# Recognition of a Janibacter RNA methyltransferase by an antibody Fv

The surface this antibody covers on the Janibacter RNA methyltransferase consists mainly of two helical stretches and a loop, where charged and polar side chains lie among aliphatic ones.

Target: MAYDEVLARRIRQLLADQPGTTERAMFGGLGFMVEGHLAVAAGSRGALMVRADETDGAHPLLAPMQMRGRTMSGWYETAAGAEIADDVLAELVEMALRRVATLPPKG

Starting Fv: VH: QVQLVQSGAEVKKPGASVKVSCKASGYSFTSGYMNWMRQAPGQGLEWMGWIRLIDGRTTYADKFQGRVTFTLDTSISTAYMELSRLRSDDTAVYYCARPILTLKDKDRSKWGQGTLVTVSS VL: DVVMTQSPLSLPVTLGQPASISCRSSQSLPESEVILGLHWYLQKPGQSPQLLIYLVSERNWGVPDRFSGSGSGTDFTLKISRVEAEDVGVYYCMQRHDYGLTFGQGTKLEIK

Backbone model:
Amino acid sequence: MAYDEVLARRIRQLLADQPGTTERAMFGGLGFMVEGHLAVAAGSRGALMVRADETDGAHPLLAPMQMRGRTMSGWYETAAGAEIADDVLAELVEMALRRVATLPPKG
Amino acid sequence: QVQLVQSGAEVKKPGASVKVSCKASGYSFTSGYMNWMRQAPGQGLEWMGWIRLIDGRTTYADKFQGRVTFTLDTSISTAYMELSRLRSDDTAVYYCARPILTLKDKDRSKWGQGTLVTVSS
Amino acid sequence: DVVMTQSPLSLPVTLGQPASISCRSSQSLPESEVILGLHWYLQKPGQSPQLLIYLVSERNWGVPDRFSGSGSGTDFTLKISRVEAEDVGVYYCMQRHDYGLTFGQGTKLEIK
Repeated sequence: MAYDEVLARRIRQLLADQPGTTERAMFGGLGFMVEGHLAVAAGSRGALMVRADETDGAHPLLAPMQMRGRTMSGWYETAAGAEIADDVLAELVEMALRRVATLPPKG
Repeated sequence: QVQLVQSGAEVKKPGASVKVSCKASGYSFTSGYMNWMRQAPGQGLEWMGWIRLIDGRTTYADKFQGRVTFTLDTSISTAYMELSRLRSDDTAVYYCARPILTLKDKDRSKWGQGTLVTVSS
Repeated sequence: DVVMTQSPLSLPVTLGQPASISCRSSQSLPESEVILGLHWYLQKPGQSPQLLIYLVSERNWGVPDRFSGSGSGTDFTLKISRVEAEDVGVYYCMQRHDYGLTFGQGTKLEIK
């Protein structure tokens, strides 16, 4: 499964301040785990997956993530092929960090 | 555009406490960690601990556990470090910092200007 | 506990010549935890520290390309290809791990 290496590098740079961060290979992407929770993932062709609450998930660049025709609550994605400005990417990653901060640490 | 502005220099006697403030201008506390470091005269940087900005969860370096307390006042975007039972070897410049951060600014590090705390009898 | 050991601690350099500063970690940096990597700071006289290199090799905004970082495992290096007068100060490596930050002792760079 291929993922956008440039997007993944940009996410790493944005998570440099975040303790407890690891990377996991996933279907269709590279997942970034924060204290054991999947926070964001780099998909193919610049697609970004973001864990967020409903207020943050209403962001204009995000759509609810679909899996086999079902909406995945708490998960949002950008369109493949869309250019994401640096400040917008930082904003989206911070949404995920806010969301994950409300969860108890795993392991 | 983001700045960390610390309170002014302090002179304390041994056994006293000091509380240093760190106000973030142009930024609300939404994510990340505020770090506290100190630097004794002519010495290197020493990490004291951090506080998670969204909820105030703290981690203190072992050396300072039991003597240091970090707090936040999010309504004025201000972090505080209080060090108690001061000794002469606590004389140092104290820094608040986000030494690695993700902000809209291209510069990925913000440090306060430092607060000199002098402990003398 | 992680200990970061820098060498040399004092580095007199002729203007225009290269300089190299080494940093050794007492514990290996896991390659799968690249985000917990090693960072380099410069503290110029009378100033707060400023970030030069983060995540081993990434230059911070405004840092000239004569600065470079490399390394893996326990051994990391900051190189300056041609030292300029504005490079004077104390250089620190720093590792962020899950429970804190650790700084090296510092390397004082001076023009001789």

All structures and outcomes here come from computation, not measurement. Numbering is sequential along each chain, rather than by an antibody scheme.

Initially, heavy-chain Tyr33 and Trp50 rest against target Pro19, while heavy-chain Arg52 and Arg57 pair with target Glu35. The light chain covers much of the target from Arg9 to Thr21. Each mutant is built from and compared with the reference, the best design so far.

## Light-chain E33T/V34D

E33T/V34D on the target: a probable wash. In CDR-L1, Val34 lies against target Arg12, whereas Asp34 finds no lasting partner. Light-chain residue 33 only grazes the target in either form. The valine contact appears dispensable, and the starting design remains the reference.

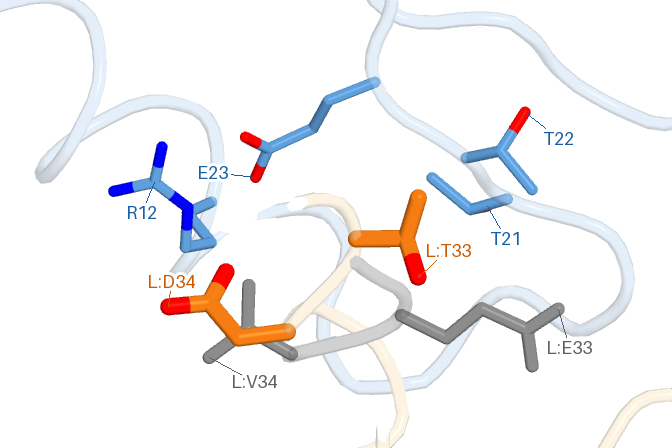
Light-chain E33T/V34D near target Arg12, Thr21, Thr22 and Glu23, with old side chains gray, new ones orange and target residues blue. These views use one predicted model apiece and draw its polar contacts as dashes; the text counts only contacts that most of the models share.

## Heavy-chain S31T/L103F

Given S31T/L103F, the mutant is expected to surpass the reference in binding. In CDR-H1, Ser31 merely brushes target Glu94; threonine, keeping the hydroxyl and adding a methyl, hydrogen-bonds to it and packs against both it and Leu97. In CDR-H3, Phe103 reaches target Leu14 and Asp86, where leucine had no stable contact. Either replacement could be responsible, and both are carried forward.

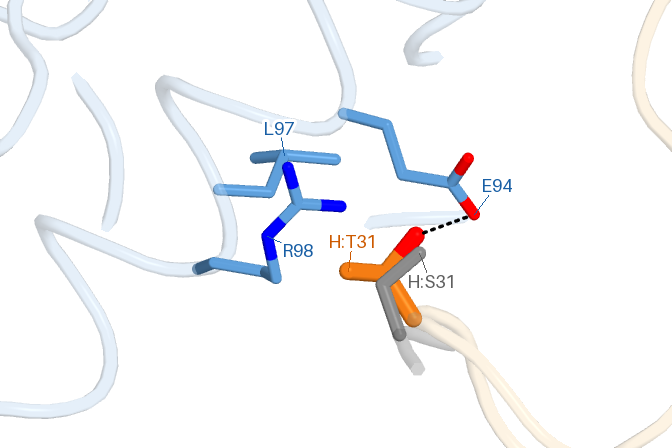
Heavy-chain S31T beside target Glu94, Leu97 and Arg98.

## Heavy-chain G56S/S109V

Introduced into this binder, G56S/S109V is a large predicted improvement. Heavy-chain residue 56 makes no steady contact before or after, and Val109 gains only a glancing one with target Asp17.

The larger changes lie elsewhere. Heavy-chain Pro99 now meets target Asp17, and heavy-chain Leu101 settles on target Val93 and Leu97, while losses include the salt bridge from heavy-chain Arg98 to Asp17. A reseating of CDR-H3 onto nonpolar surface may explain the gain. Both replacements are kept.

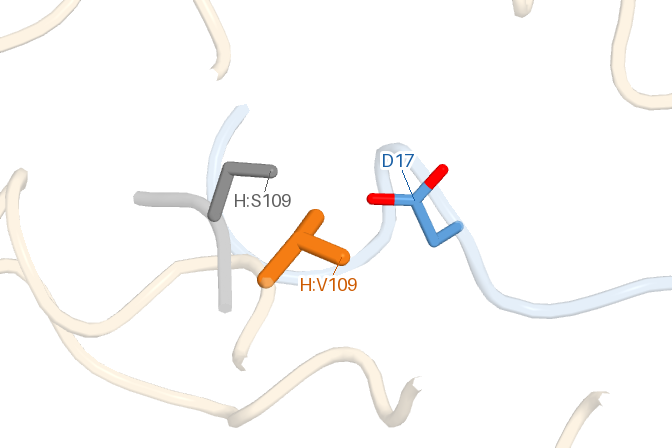
Heavy-chain S109V beside target Asp17.

## Heavy-chain P99A with light-chain G37M

Applied to the reference, P99A/G37M is modelled as binding-neutral. Alanine preserves the proline's contact with target Asp17. Methionine lies against target Ala16 and Thr21, where glycine only skimmed Ala16, but light-chain Arg96 and Asp98 lose hydrogen bonds to the target backbone. Gains and losses may cancel, and neither replacement is kept.

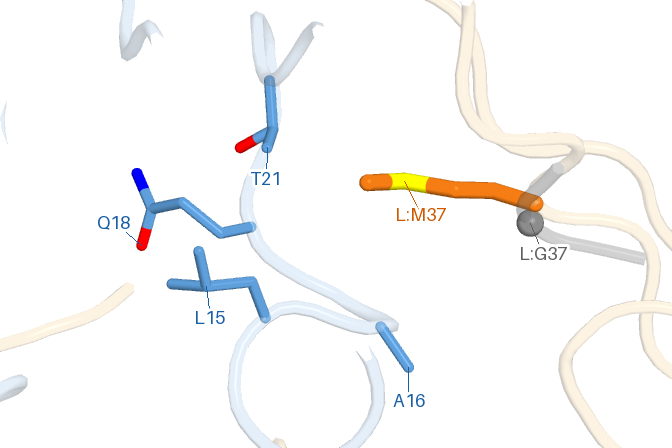
Light-chain G37M among target Leu15, Ala16, Gln18 and Thr21.

## Light-chain V56I/D98G

The V56I/D98G mutant is predicted to bind about as strongly as the reference, which stands. Light-chain residue 56 stays off the target. Light-chain Gly98 bonds to target Gly20 backbone to backbone, suggesting that this site can be satisfied without the aspartate side chain.

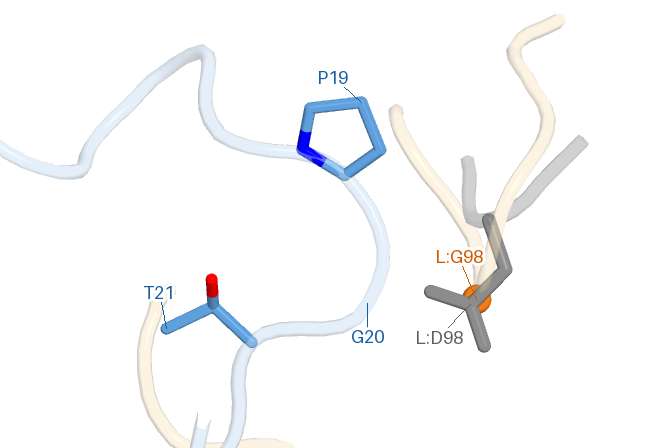
Light-chain D98G beside target Pro19, Gly20 and Thr21.

## Heavy-chain F103D with light-chain E58Q

F103D/E58Q on the target: probably a severe impairment. In the reference, heavy-chain Phe103 nestles among target Arg10, Leu14, Asp86 and Leu89, and light-chain Glu58 pairs with target Arg9. The mutant cannot be placed reliably, so its contacts are unknown. A carboxylate would plausibly suit the leucines and Asp86 poorly, and glutamine cannot form a salt bridge.

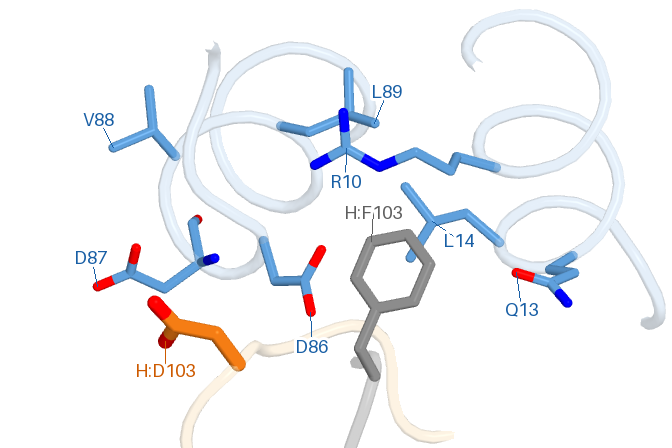
Heavy-chain F103D, laid onto the reference pose, near target Arg10, Leu14, Asp86 and Leu89.

## Light-chain E33M/Y54N

Given E33M/Y54N, binding is expected to fall far short of the reference. Light-chain residue 33 loses its backbone hydrogen bond with target Glu23, and methionine only brushes target Thr21. Light-chain Tyr54, a framework residue, leans on target Gln13, a contact the smaller asparagine does not maintain. Losing the ring may matter most, though neither replacement is tested alone.

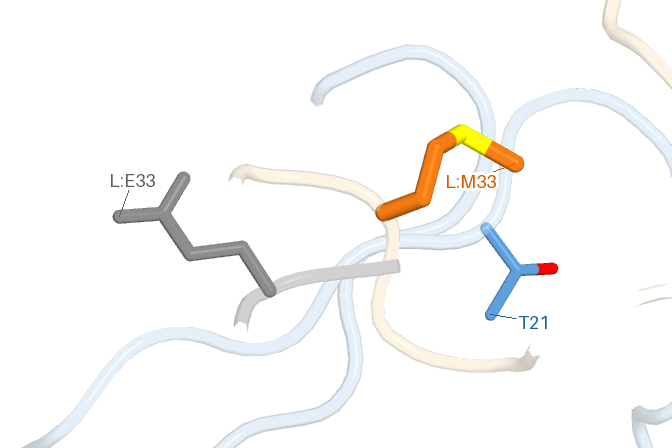
Light-chain E33M near target Thr21, with the old binder laid onto the new pose.

## Heavy-chain F103I/R108P

In this binder, F103I/R108P is a major predicted setback. No dependable complex emerges. Heavy-chain Arg108 had hydrogen-bonded to the backbone of target Gln13; proline cannot donate such a bond and may distort CDR-H3. Isoleucine remains hydrophobic but removes the ring that lay against target Leu14 and Leu89.

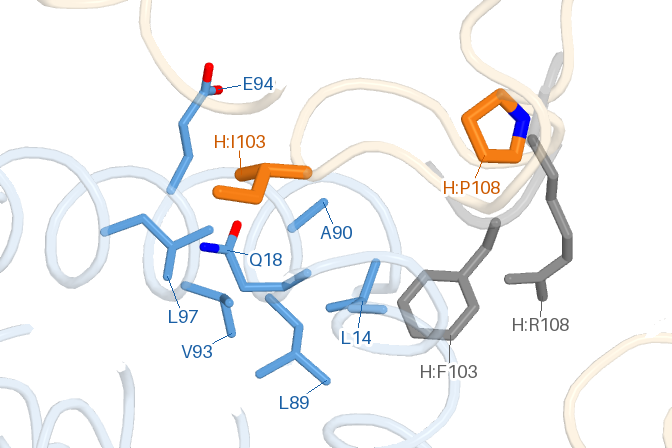
Heavy-chain F103I/R108P, laid onto the reference pose, with target Leu14, Leu89, Val93 and Leu97.

## Heavy-chain R52L with light-chain H39G

Applied to the reference, R52L/H39G strongly disfavors predicted binding. It removes the side chains behind two polar links: the salt bridge from heavy-chain Arg52 to target Glu35, and the hydrogen bond from light-chain His39 to target Asp17. Depriving these carboxylates of partners is a plausible cause, although the mutant's orientation is uncertain.

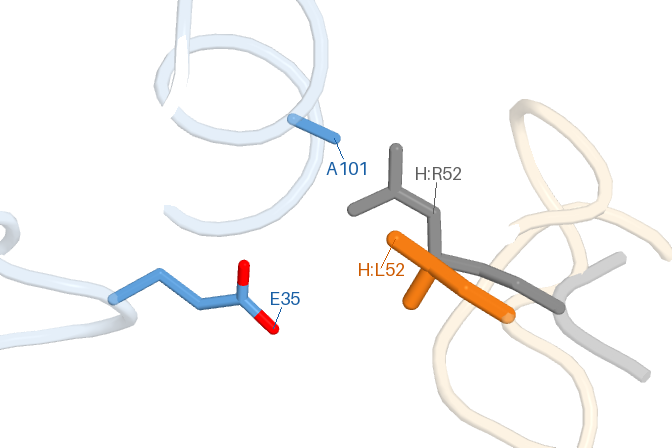
Heavy-chain R52L near target Glu35 and Ala101.

## Heavy-chain Y33T/R52K

In the model, the Y33T/R52K mutant seems to bind far less strongly than the reference. Threonine still meets target Pro19, and lysine still pairs with target Glu35, so these contacts do not explain the drop. Elsewhere, heavy-chain Thr31 loses its packing with target Glu94, and light-chain Asp98 its bond to target Gly20. The original side chains may help position the Fv.

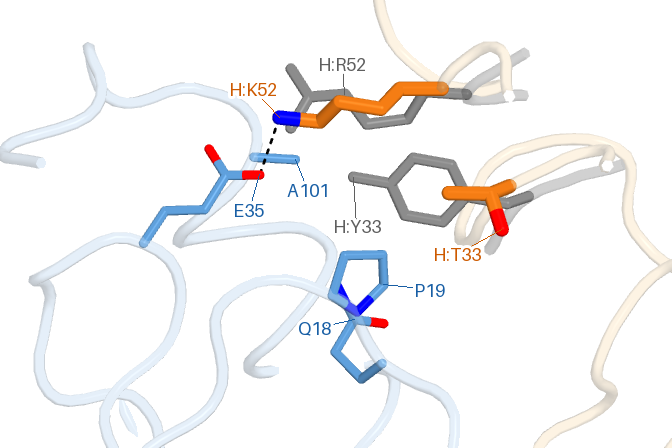
Heavy-chain Y33T/R52K with target Gln18, Pro19, Glu35 and Ala101.

## Heavy-chain F103I with light-chain E33D

F103I/E33D on the target: probably no real change, and the reference stands. Isoleucine retains contact with target Arg10, Leu14 and Asp86, trading Leu89 for Gln13. Aspartate preserves the backbone bond with target Glu23. Tolerance of isoleucine here points to proline as the likelier problem in F103I/R108P.

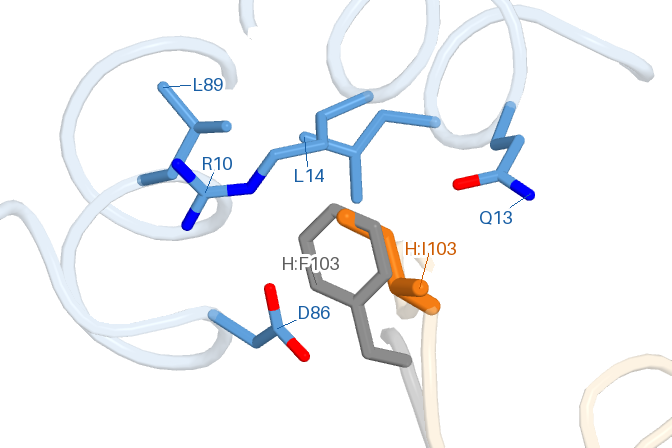
Heavy-chain F103I among target Arg10, Gln13, Leu14, Asp86 and Leu89.

## Heavy-chain R108Y with light-chain H39W

Given R108Y/H39W, the mutant is expected to bind much less well than the reference. The original arginine and histidine hydrogen-bond to the target at the Gln13 backbone and Asp17, respectively. Bulky aromatics may fit these polar sites badly, but there is no trustworthy structure to confirm it.

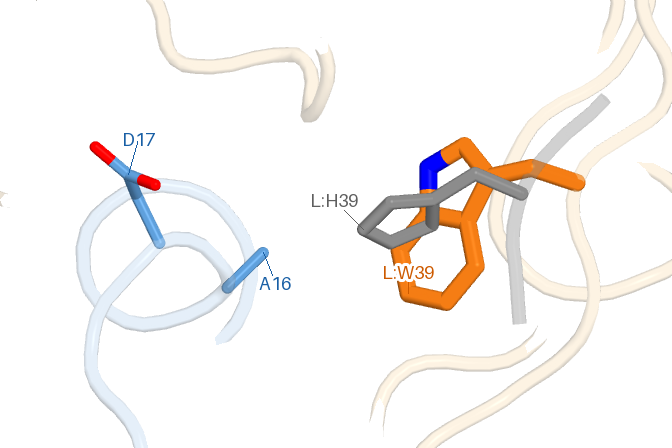
Light-chain H39W beside target Ala16 and Asp17.

## Heavy-chain T31D with light-chain E33G

Introduced into this binder, T31D/E33G is a setback for predicted binding. Heavy-chain Thr31 hydrogen-bonds to target Glu94 and packs against it and Arg98; aspartate instead brings a negative charge close to that glutamate. Since light-chain Gly33 retains the backbone bond with target Glu23, repulsion is the more likely explanation.

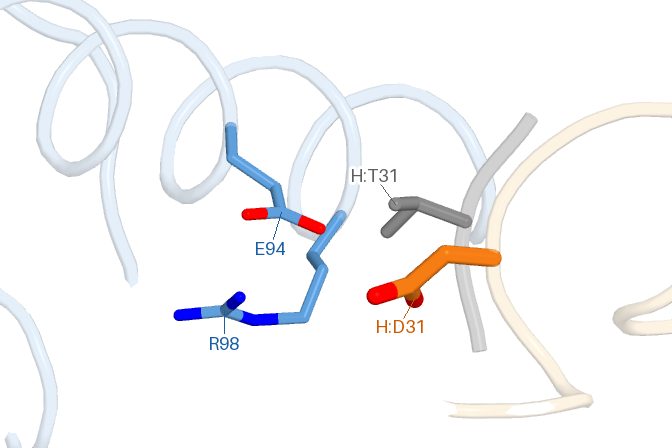
Heavy-chain T31D beside target Glu94 and Arg98.

## Light-chain L55S/E58D

Applied to the reference, L55S/E58D is computed to disfavor binding sharply. In CDR-L2, Leu55 covers target Arg12, Gln13 and Ala16, whereas serine scarcely reaches Ala16. Light-chain Asp58 keeps the glutamate's charge but loses its salt bridge to target Arg9 and hydrogen bond to Gln13. Both new side chains appear too short for the old contacts.

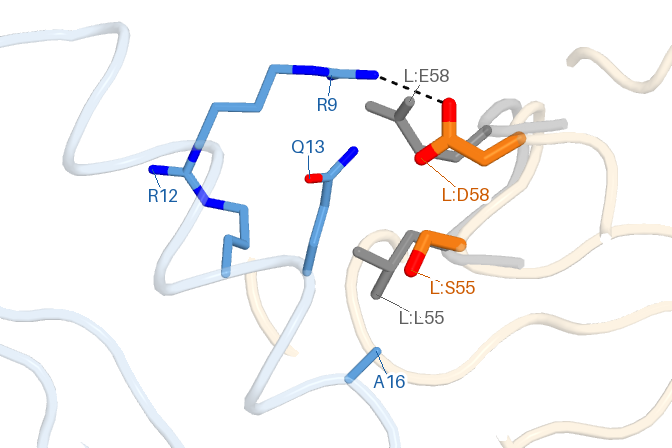
Light-chain L55S/E58D facing target Arg9, Arg12, Gln13 and Ala16.

## Heavy-chain F103L with light-chain E33R

The F103L/E33R mutant is predicted to bind more strongly than the reference. Heavy-chain residue 103 returns to leucine, which now lies against target Arg10, Gln13, Leu14 and Asp86, without the ring's Leu89 contact. Light-chain Arg33 gives up the backbone bond with target Glu23 and finds no steady partner.

Heavy-chain Ile54 and Leu101 gain packing with target Arg98 and Glu94, respectively, but the contacts do not reveal which replacement helps. Both are carried forward.

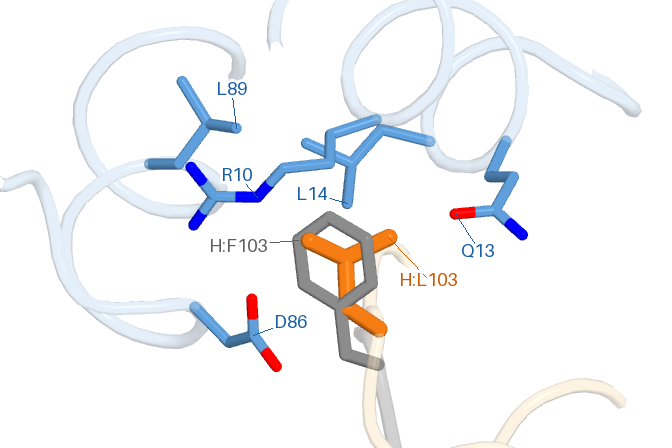
Heavy-chain F103L among target Arg10, Gln13, Leu14, Asp86 and Leu89.

## Light-chain L55M/E58V

L55M/E58V on the target: a probable wash, and neither is retained. Methionine keeps the leucine's contacts with target Gln13 and Ala16 and adds Arg12, while valine forfeits the salt bridge to target Arg9. Either the added packing compensates, or that bridge contributes little and L55S/E58D suffers mainly from losing leucine.

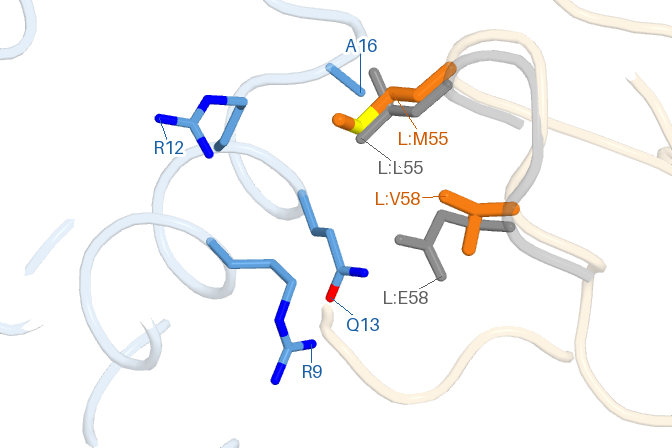
Light-chain L55M/E58V facing target Arg9, Arg12, Gln13 and Ala16.

## Heavy-chain R52Q/P99E

Given R52Q/P99E, the mutant is expected to trail the reference by a wide margin. Its placement is unresolved. Glutamine lacks the charge with which arginine pairs with target Glu35, and glutamate introduces a potentially repulsive acid where proline rested on target Asp17.

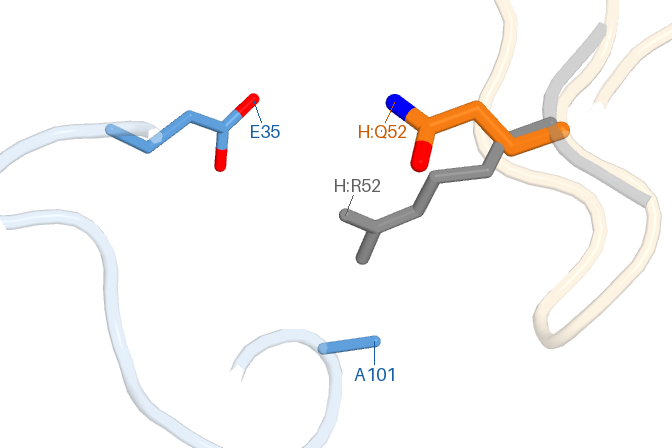
Heavy-chain R52Q, laid onto the reference pose, near target Glu35 and Ala101.

## Light-chain H39D/R96E

In this binder, H39D/R96E is a large setback for computed binding. Light-chain His39 hydrogen-bonds to target Asp17, while light-chain Arg96 bonds to the target's Ala16 backbone and lies along Asp17, Gln18 and Pro19. Two new carboxylates would presumably repel Asp17, though the mutant yields no reliable arrangement to inspect.

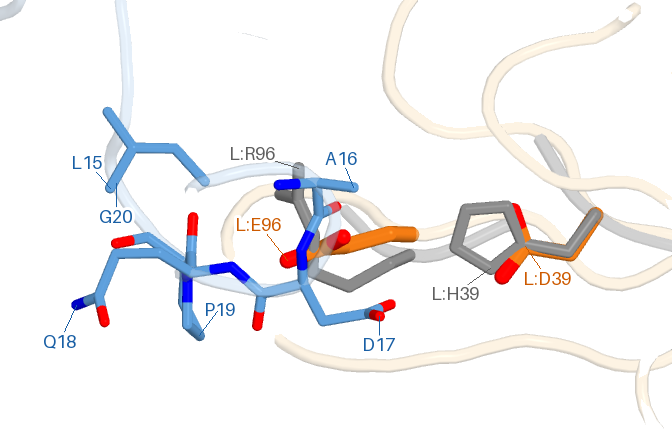
Light-chain H39D/R96E, laid onto the reference pose, along target Leu15 to Gly20.

## The resulting Fv

The best design overall carries heavy-chain S31T/G56S/S109V and light-chain E33R, with heavy-chain Leu103 restored. Its interface is confidently modelled, and it is predicted to bind far better than the starting Fv.

Final Fv: VH: QVQLVQSGAEVKKPGASVKVSCKASGYSFTTGYMNWMRQAPGQGLEWMGWIRLIDSRTTYADKFQGRVTFTLDTSISTAYMELSRLRSDDTAVYYCARPILTLKDKDRVKWGQGTLVTVSS VL: DVVMTQSPLSLPVTLGQPASISCRSSQSLPESRVILGLHWYLQKPGQSPQLLIYLVSERNWGVPDRFSGSGSGTDFTLKISRVEAEDVGVYYCMQRHDYGLTFGQGTKLEIK

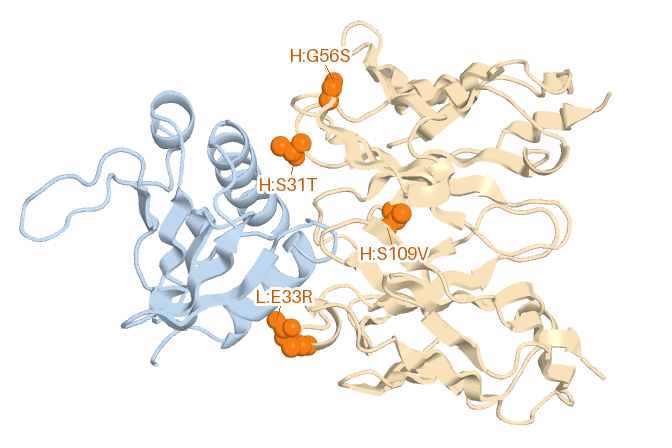
The whole final complex, with the target pale blue, the binder pale orange and side chains that differ from the start as orange spheres.

## What this surface asks of a binder

Because replacements come in pairs, individual preferences are inferences. Against the target's helices, the predictions favor hydrophobic side chains: heavy-chain Leu101 over target Val93 and Leu97; leucine, isoleucine or phenylalanine at heavy-chain 103 beside target Leu14; and light-chain Tyr54, with leucine or methionine at 55, over target Gln13. They also favor heavy-chain Ser56 and Val109 together, despite little direct contact.

The target's acids are best met by hydrogen-bond donors or positive charge: heavy-chain Thr31 for Glu94, heavy-chain Arg52 for Glu35, and light-chain His39 and Arg96 around Asp17. Heavy-chain Tyr33 and Arg108 appear worth preserving, whereas light-chain 34, 56 and 98 tolerate the changes tried.

The predictions disfavor acidic side chains facing target Asp17, Asp86 or Glu94, and small polar residues in place of the larger ones that cover target Gln13 and Pro19.